Side-chain substitutions in a nanobody designed against a Desulfuromonas SseB-domain protein

A helical methionine stands out in the binding site, where it joins nearby aliphatic residues and prolines in a nonpolar patch with charged surroundings. The target is an SseB protein N-terminal domain-containing protein from Desulfuromonas, possibly a single domain of it, and the binder is a 112-residue nanobody. All structures and binding effects here are computed estimates that await experimental confirmation.

Target sequence: MTELDQALADYIEDEQKQGAFYDLVLNTKFYIPVYDEDKENVGKKDIQKDDSIEPVILESEGNHYLMMFENEERLSGWAKEQVSFVVLPGFVIVQMTPEKLYWAMNMGTDYQKQFVPEEISWLKDVVQQNLDEQEGAGEE

Starting nanobody: EVQLVESGGGLVQAGGSLRLSCVASGITVETRALAWYRQPPGNERDWVATIFYQILLYADSVKGRFTVSRDNAKNTLYLQMNSLEPEDTATYYCWDVKSRIWGQGTLVTVSS

Computed backbone of the complex, before any changes:
């Protein structure tokens, strides 16, 4: 059981714990499976400008899900094998998530959660407000 | 002020290809999460693809057929659309995740 697992369990029992849960989500580094044509050299991919990194998006009943896992063990357990991945913090994942996309966190564990687009849209507002404050200090 | 201007739409036969462009001003495409959406006639806007640095996300319906890319020197986002189907008929929009600014759209019509 991780700190994030405990925060999810607490939030399920008490809606007033949602702030603590979502703060952890934004600051957790997630292992995100990626498509990799080189099946002999699976492993961690770096977010470098020269490489194309394509996260796995699964479709179920017309919805698109970005898969994310708190650690490599959970990712490998879900995939049933070693797969290539990228490691990104939740606040980066929020910035890149389009409208109407779902997240599927820690699938195949007792601590799995699907995030609906409305939750993610709210998280985007939180993250964008923080980014606006930071960009007021510099150019990007 | 952020402005996004799409172009490259038109009429194409099924199985054909088009490349859409989105020229940005007021932002730098190199550092922004930018997305393509499409709105089929009489329907809601649907997500198509997103680019953020080297991370590329695709809707299942376009994966393997569409490629999102950018040219940082021209501050331009692209959508290469191959193996087009009539179901790809839509107005295509580019979108800046941070500013939530849409472009004006460019119409793609795929005839059978």
């Amino acid at each position: 059981m991780t700190e994030l697992d405990q925060a999810l369990a607490d939030y399920i029992e008490d809606e007033q714990k949602q702030g603590a849960f979502y703060d952890l989500v934004l600051n957790t580094k997630f292992y995100i499976p990626v498509y990799d044509e080189d099946k002999e050299n699976v492993g961690k991919k770096d977010i470098q400008k020269d490489d194309s990194i394509e996260p796995v998006i699964l479709e179920s009943e017309g919805n698109h899900y970005l898969m994310m896992f708190e650690n490599e063990e959970r990712l490998s357990g879900w995939a049933k094998e070693q797969v290539s991945f990228v490691v990104l913090p939740g606040f980066v994942i929020v910035q890149m998530t389009p409208e109407k996309l779902y997240w599927a966190m820690n699938m195949g564990t007792d601590y799995q959660k699907q995030f609906v687009p409305e939750e993610i849209s709210w998280l985007k507002d939180v993250v964008q407000q923080n980014l606006d404050e930071q960009e007021g200090a510099g150019e990007e | 002020e952020v402005q996004l201007v799409e172009s490259g739409g038109g009429l194409v036969q099924a199985g054909g290809s088009l490349r859409l462009s989105c020229v940005a001003s007021g932002i730098t495409v190199e550092t922004r999460a930018l997305a393509w959406y499409r709105q089929p006639p009489g329907n809601e806007r649907d997500w198509v693809a997103t680019i953020f640095y080297q991370i590329l996300l695709y809707a299942d319906s376009v994966k393997g057929r569409f490629t999102v890319s950018r040219d940082n020197a021209k501050n331009t986002l692209y959508l290469q659309m191959n193996s087009l189907e009539p179901e790809d008929t839509a107005t295509y929009y580019c979108w800046d995740v941070k500013s939530r600014i849409w472009g004006q759209g460019t119409l793609v019509t795929v005839s059978s």

Numbering is sequential along each chain and follows no antibody scheme. In the starting model the methionine, target M96, meets F52 and I55 of the binder's CDR2, while binder Q54 and L56 pair their backbones with target I53. The framework lies against target P98 to L101, and CDR3 residues K98 and R100 form salt bridges with target E135 and D125, respectively.

The first variant combines I55W with K98N, and the predicted consequence is greatly weakened binding relative to the start. Binder I55 originally nestles among target I47, I53, P55, L88 and M96, while K98 reaches target Q128 and E135. The variant cannot be placed reliably on the target. Tryptophan may overfill the pocket and asparagine gives up a charge, but their effects cannot be separated.

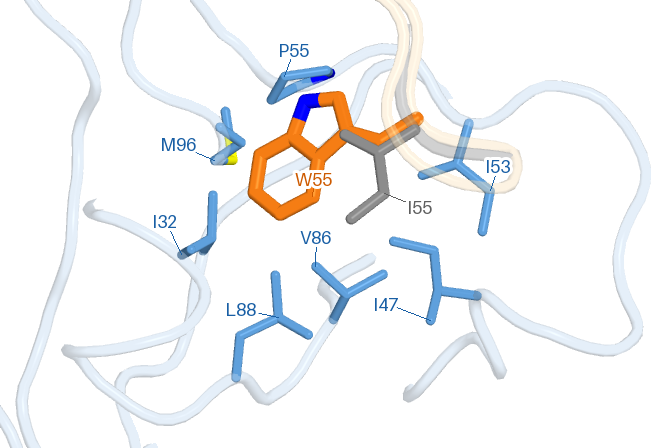
I55W, with the old side chain in gray, the new one in orange and target residues including I47, I53, P55, L88 and M96 in blue. These views use one predicted model apiece and draw its polar contacts as dashes; only those that persist from model to model count as bonds in the text.

For the binder in complex with the target, Q54S with I55R is predicted to be a strongly affinity-reducing change. Binder Q54 originally rests on target D51 and I53, but the variant yields no dependable pose for comparison. Burying arginine's charge in the nonpolar pocket is a plausible cause, although neither substitution is isolated. The start remains the running best.

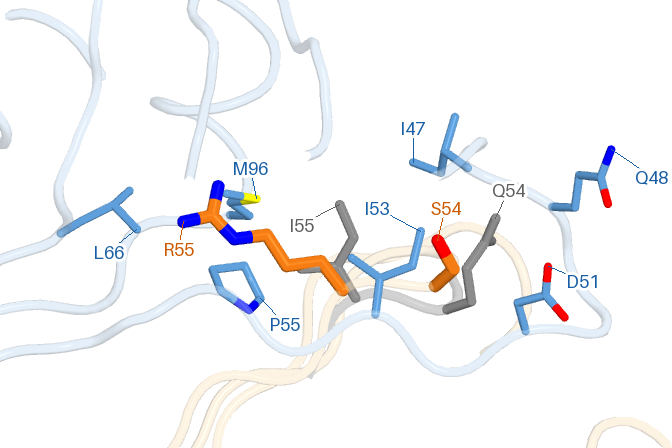
Q54S and I55R laid onto the earlier design's pose, near target I47, D51, I53, P55 and M96.

Introducing T50V in CDR2 gives a predicted improvement in binding, and this variant becomes the running best. Threonine only grazes target M96 and P98, whereas valine settles against P98. Exchanging a hydroxyl for a methyl group probably suits this nonpolar surface. Elsewhere, binder Y53 gains contact with target Q48 and binder Q54 gains a backbone hydrogen bond with target I47, while framework E44 and R45 lose their bonds to target K100.

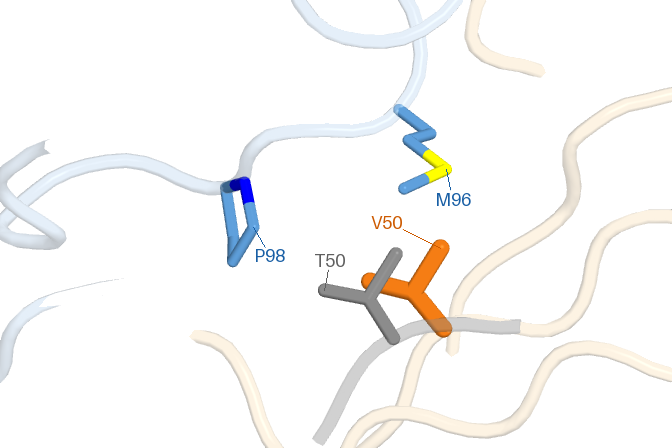
T50V beside target M96 and P98.

The computed effect of R100Y, in CDR3, is unfavorable. Arginine forms a salt bridge with target D125, whereas tyrosine merely brushes target K124 and D125. The neutral ring apparently offers too little packing to replace the charge pair, and R100 is retained.

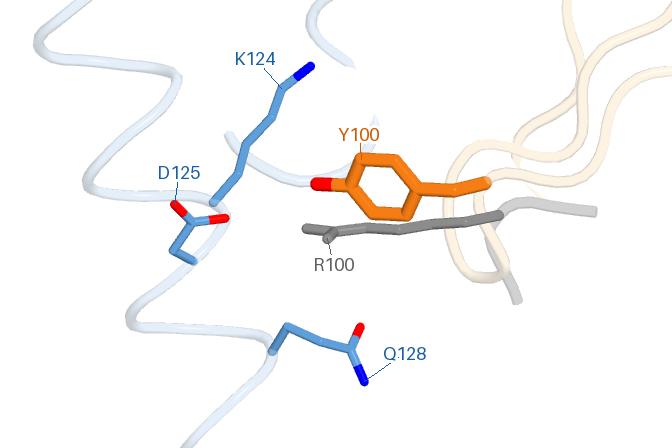
R100Y beside target K124, D125 and Q128.

When Y53K in CDR2 and R100K are put into the binder together, predicted affinity falls. Binder K100 preserves the salt bridge with target D125, but K53 finds no stable partner where tyrosine lay against target I47 and Q48. The contacts point toward position 53, though this pair cannot establish the cause. Neither substitution is kept.

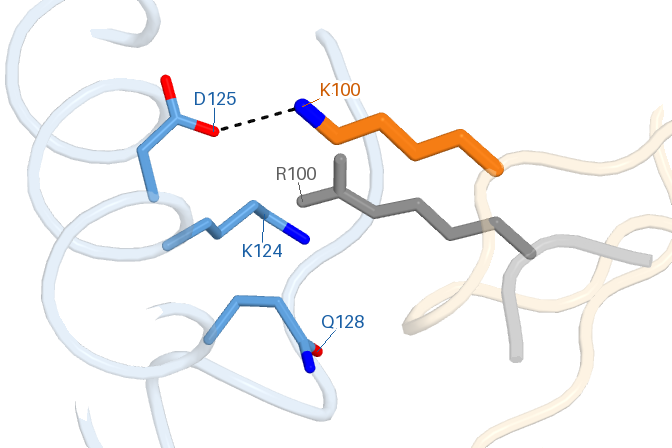
R100K beside target K124, D125 and Q128.

The predicted consequence of Y53R alone is weakened binding. Arginine makes no lasting contact in place of the ring's packing on target I47 and Q48. Hydrogen bonds from binder Q54 to target I47 and from binder Y37 to target E99 also disappear. In this background, a flexible cation seems a poor replacement for the flat ring.

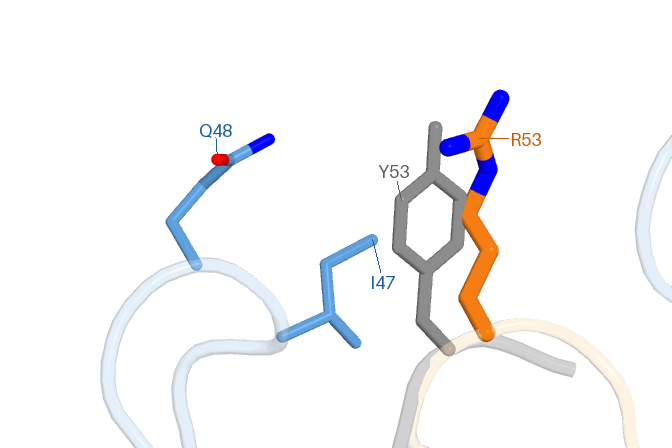
Y53R beside target I47 and Q48.

In the modelled complex, Y53K alone is an affinity-reducing change. Lysine reaches target I47 but not Q48, and the same hydrogen bonds are lost as with arginine. Y53K could therefore explain the decline of the earlier double variant, leaving the effect of R100K unresolved. The running best still carries only T50V.

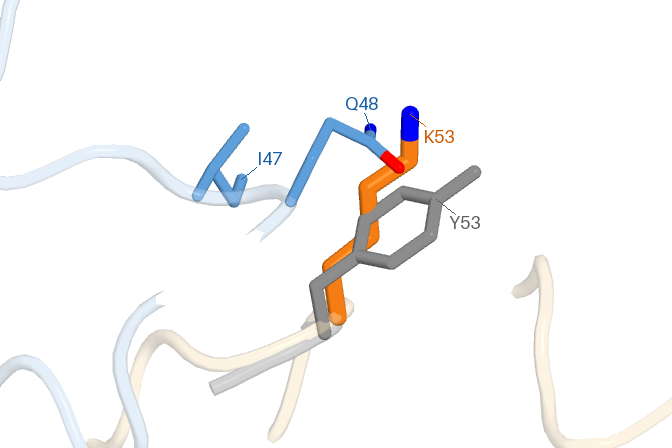
Y53K beside target I47 and Q48.

Introducing Q54S with K98R brings an improvement in predicted binding, and both are carried forward. Binder S54 keeps the backbone pairing with target I47 and I53, and its short hydroxyl side chain adds hydrogen bonds to the backbone of target I47 and D50. Where binder K98 pairs only with target E135, arginine's broad guanidinium group bridges to D132 and E135. R98 also lies against target L131 and forms hydrogen bonds with it and Q128. Either substitution may supply the gain. Because serine is accommodated here, I55R becomes the likelier cause of the earlier large decline.

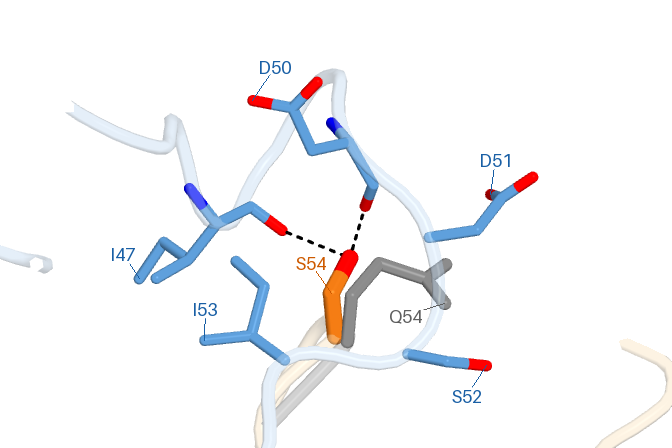
Q54S among target I47, D50, D51, S52 and I53.

On this new running best, the computed effect of Y53K is roughly null, and the substitution is not adopted. Lysine again touches target I47 without Q48, and binder position 54 again loses its backbone bond with I47. This time binder I55 gains contact with target V86, and binder K63 forms a salt bridge with target E54. These gains, or the support of S54 and R98, may offset the missing ring.

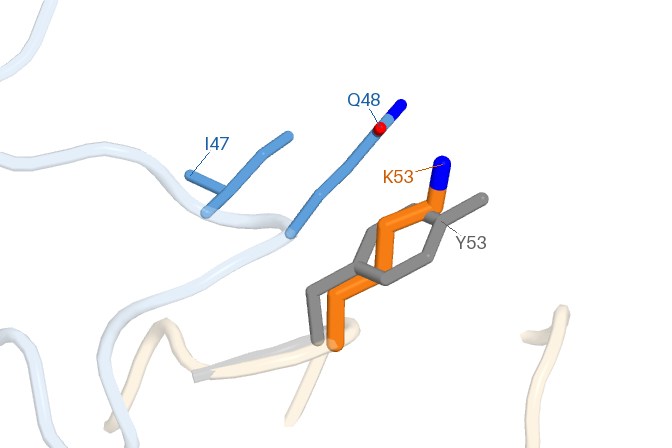
Y53K near target I47 and Q48.

When R98T is put into the binder, predicted affinity for the target falls. Threonine scarcely reaches target Q95, Q128 and L131, and the salt bridges with D132 and E135 vanish. Since binder S54 is still present, the result suggests that a long, positively charged side chain at position 98 contributes in its own right.

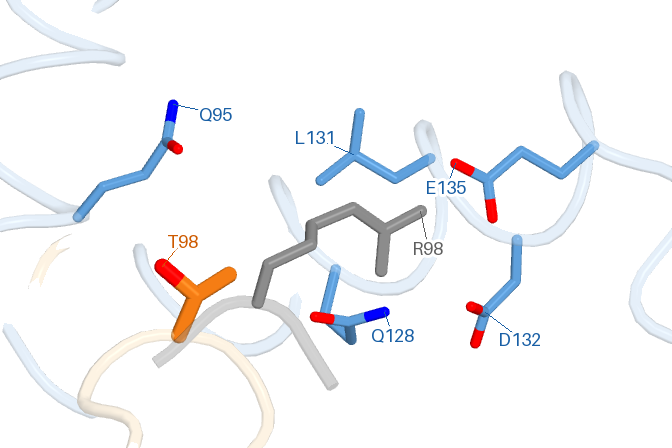
R98T beside target Q95, Q128, L131, D132 and E135.

The expected consequence of S54Y is weakened binding. Tyrosine preserves the backbone pairing and spreads over target Q48, K49, D50, D51 and I53, but it loses serine's side-chain hydrogen bonds to the backbone of target I47 and D50. Broader contact with this largely polar loop appears to be worth less than a well-placed hydroxyl, and S54 stays.

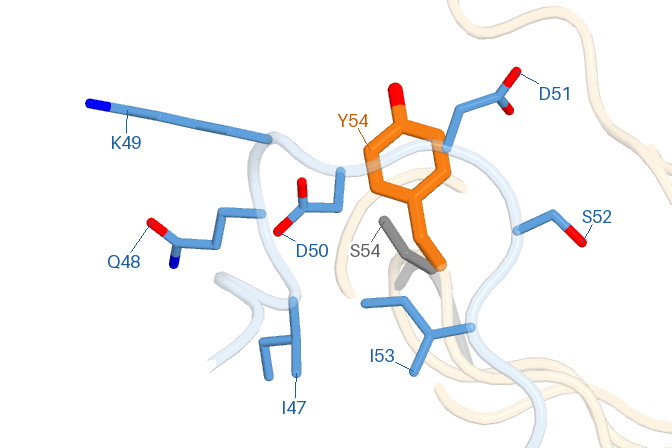
S54Y against the target loop from I47 to I53.

For the modelled complex, L56W in CDR2 is a strongly affinity-reducing change. Leucine rests on target S52 while its backbone pairs with target I53, and with tryptophan no reliable binding arrangement emerges. The bulky indole may disrupt that pairing, but there are no new contacts from which to confirm this.

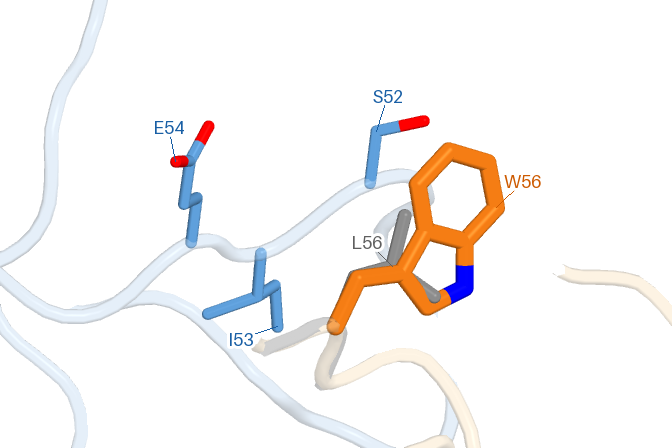
L56W beside target S52, I53 and E54.

Introducing Y53T produces a decline in predicted binding. Threonine only skims target I47 and loses Q48, and binder S54 gives up its backbone bond with I47. That bond is also absent from the neutral Y53K variant, so its loss is not a sufficient explanation. Threonine may be too short to cover target I47 as tyrosine or lysine can in this background.

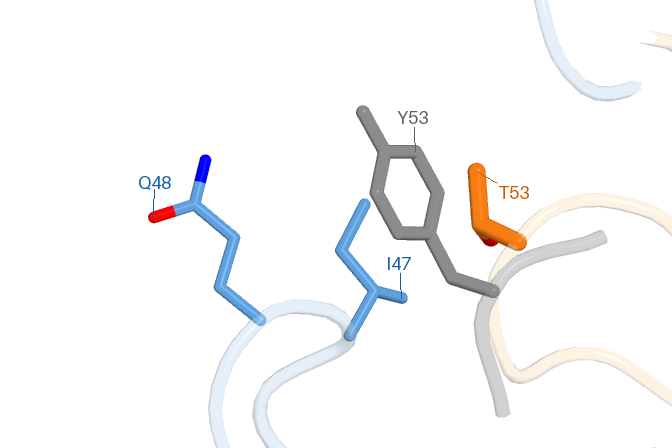
Y53T beside target I47 and Q48.

The computed effect of V97Y, in CDR3, is favorable, and the variant becomes the running best. Valine contacts target Q95, whereas tyrosine lies against target P98 and its backbone forms a hydrogen bond with target Q128. Binder A33 and F52 also gain contact with target M96. Aromatic rings often pair well with proline, which may underlie the gain.

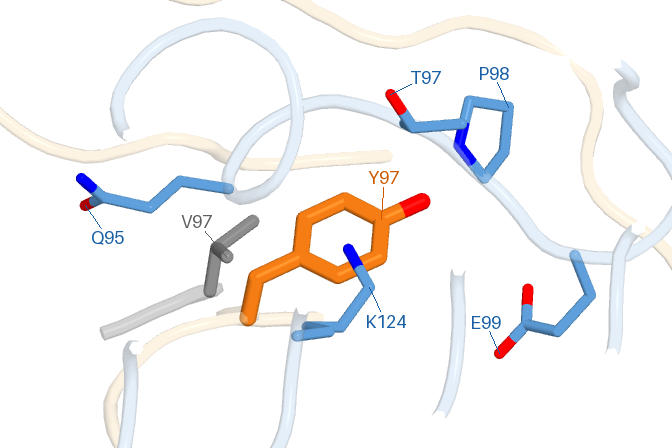
V97Y among target Q95, T97, P98, E99 and K124.

When Y97L is put into this binder, predicted affinity falls. Leucine contacts target M96 in place of P98, the hydrogen bond to target Q128 is lost, and binder A33 no longer meets M96. Hydrophobicity alone thus seems insufficient here, and the reach or shape of the ring probably matters.

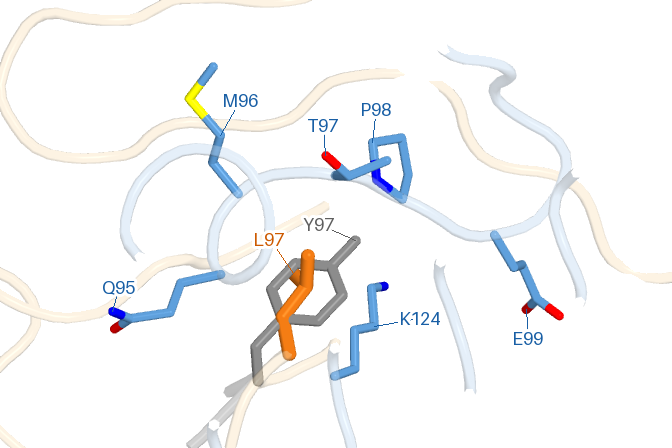
Y97L among target Q95, M96, T97, P98, E99 and K124.

The best design overall carries T50V, Q54S, V97Y and K98R. It has a confidently modelled interface and is predicted to bind far better than the start.

Final nanobody: EVQLVESGGGLVQAGGSLRLSCVASGITVETRALAWYRQPPGNERDWVAVIFYSILLYADSVKGRFTVSRDNAKNTLYLQMNSLEPEDTATYYCWDYRSRIWGQGTLVTVSS

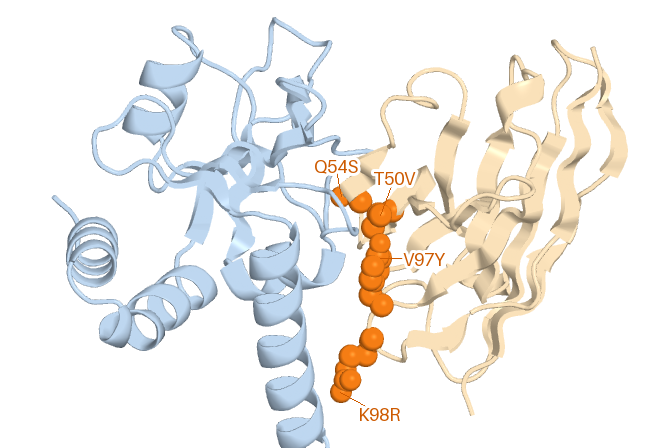
The whole final complex, with the target in pale blue, the binder in pale orange and the side chains that differ from the start as orange spheres.

The predictions favor a binder that covers the nonpolar patch around target M96 and P98 with valine at position 50 and tyrosine at 97, alongside the original F52, I55 and framework W47. Along the target loop from I47 to I53, they favor backbone pairing through binder positions 54 and 56, with a small hydrogen-bonding serine at 54 and leucine at 56. Tyrosine is the most dependable choice at binder position 53, where lysine matches it only once S54 and R98 are present. Opposite target D125, D132 and E135, long cationic side chains are preferred, with arginine at binder positions 98 and 100. The predictions argue against removing those charges, placing bulky aromatics at 54 or 56, or trading tyrosine for arginine or threonine at 53 or leucine at 97. Tryptophan or arginine at binder position 55 also looks unfavorable, although that evidence comes only from paired substitutions.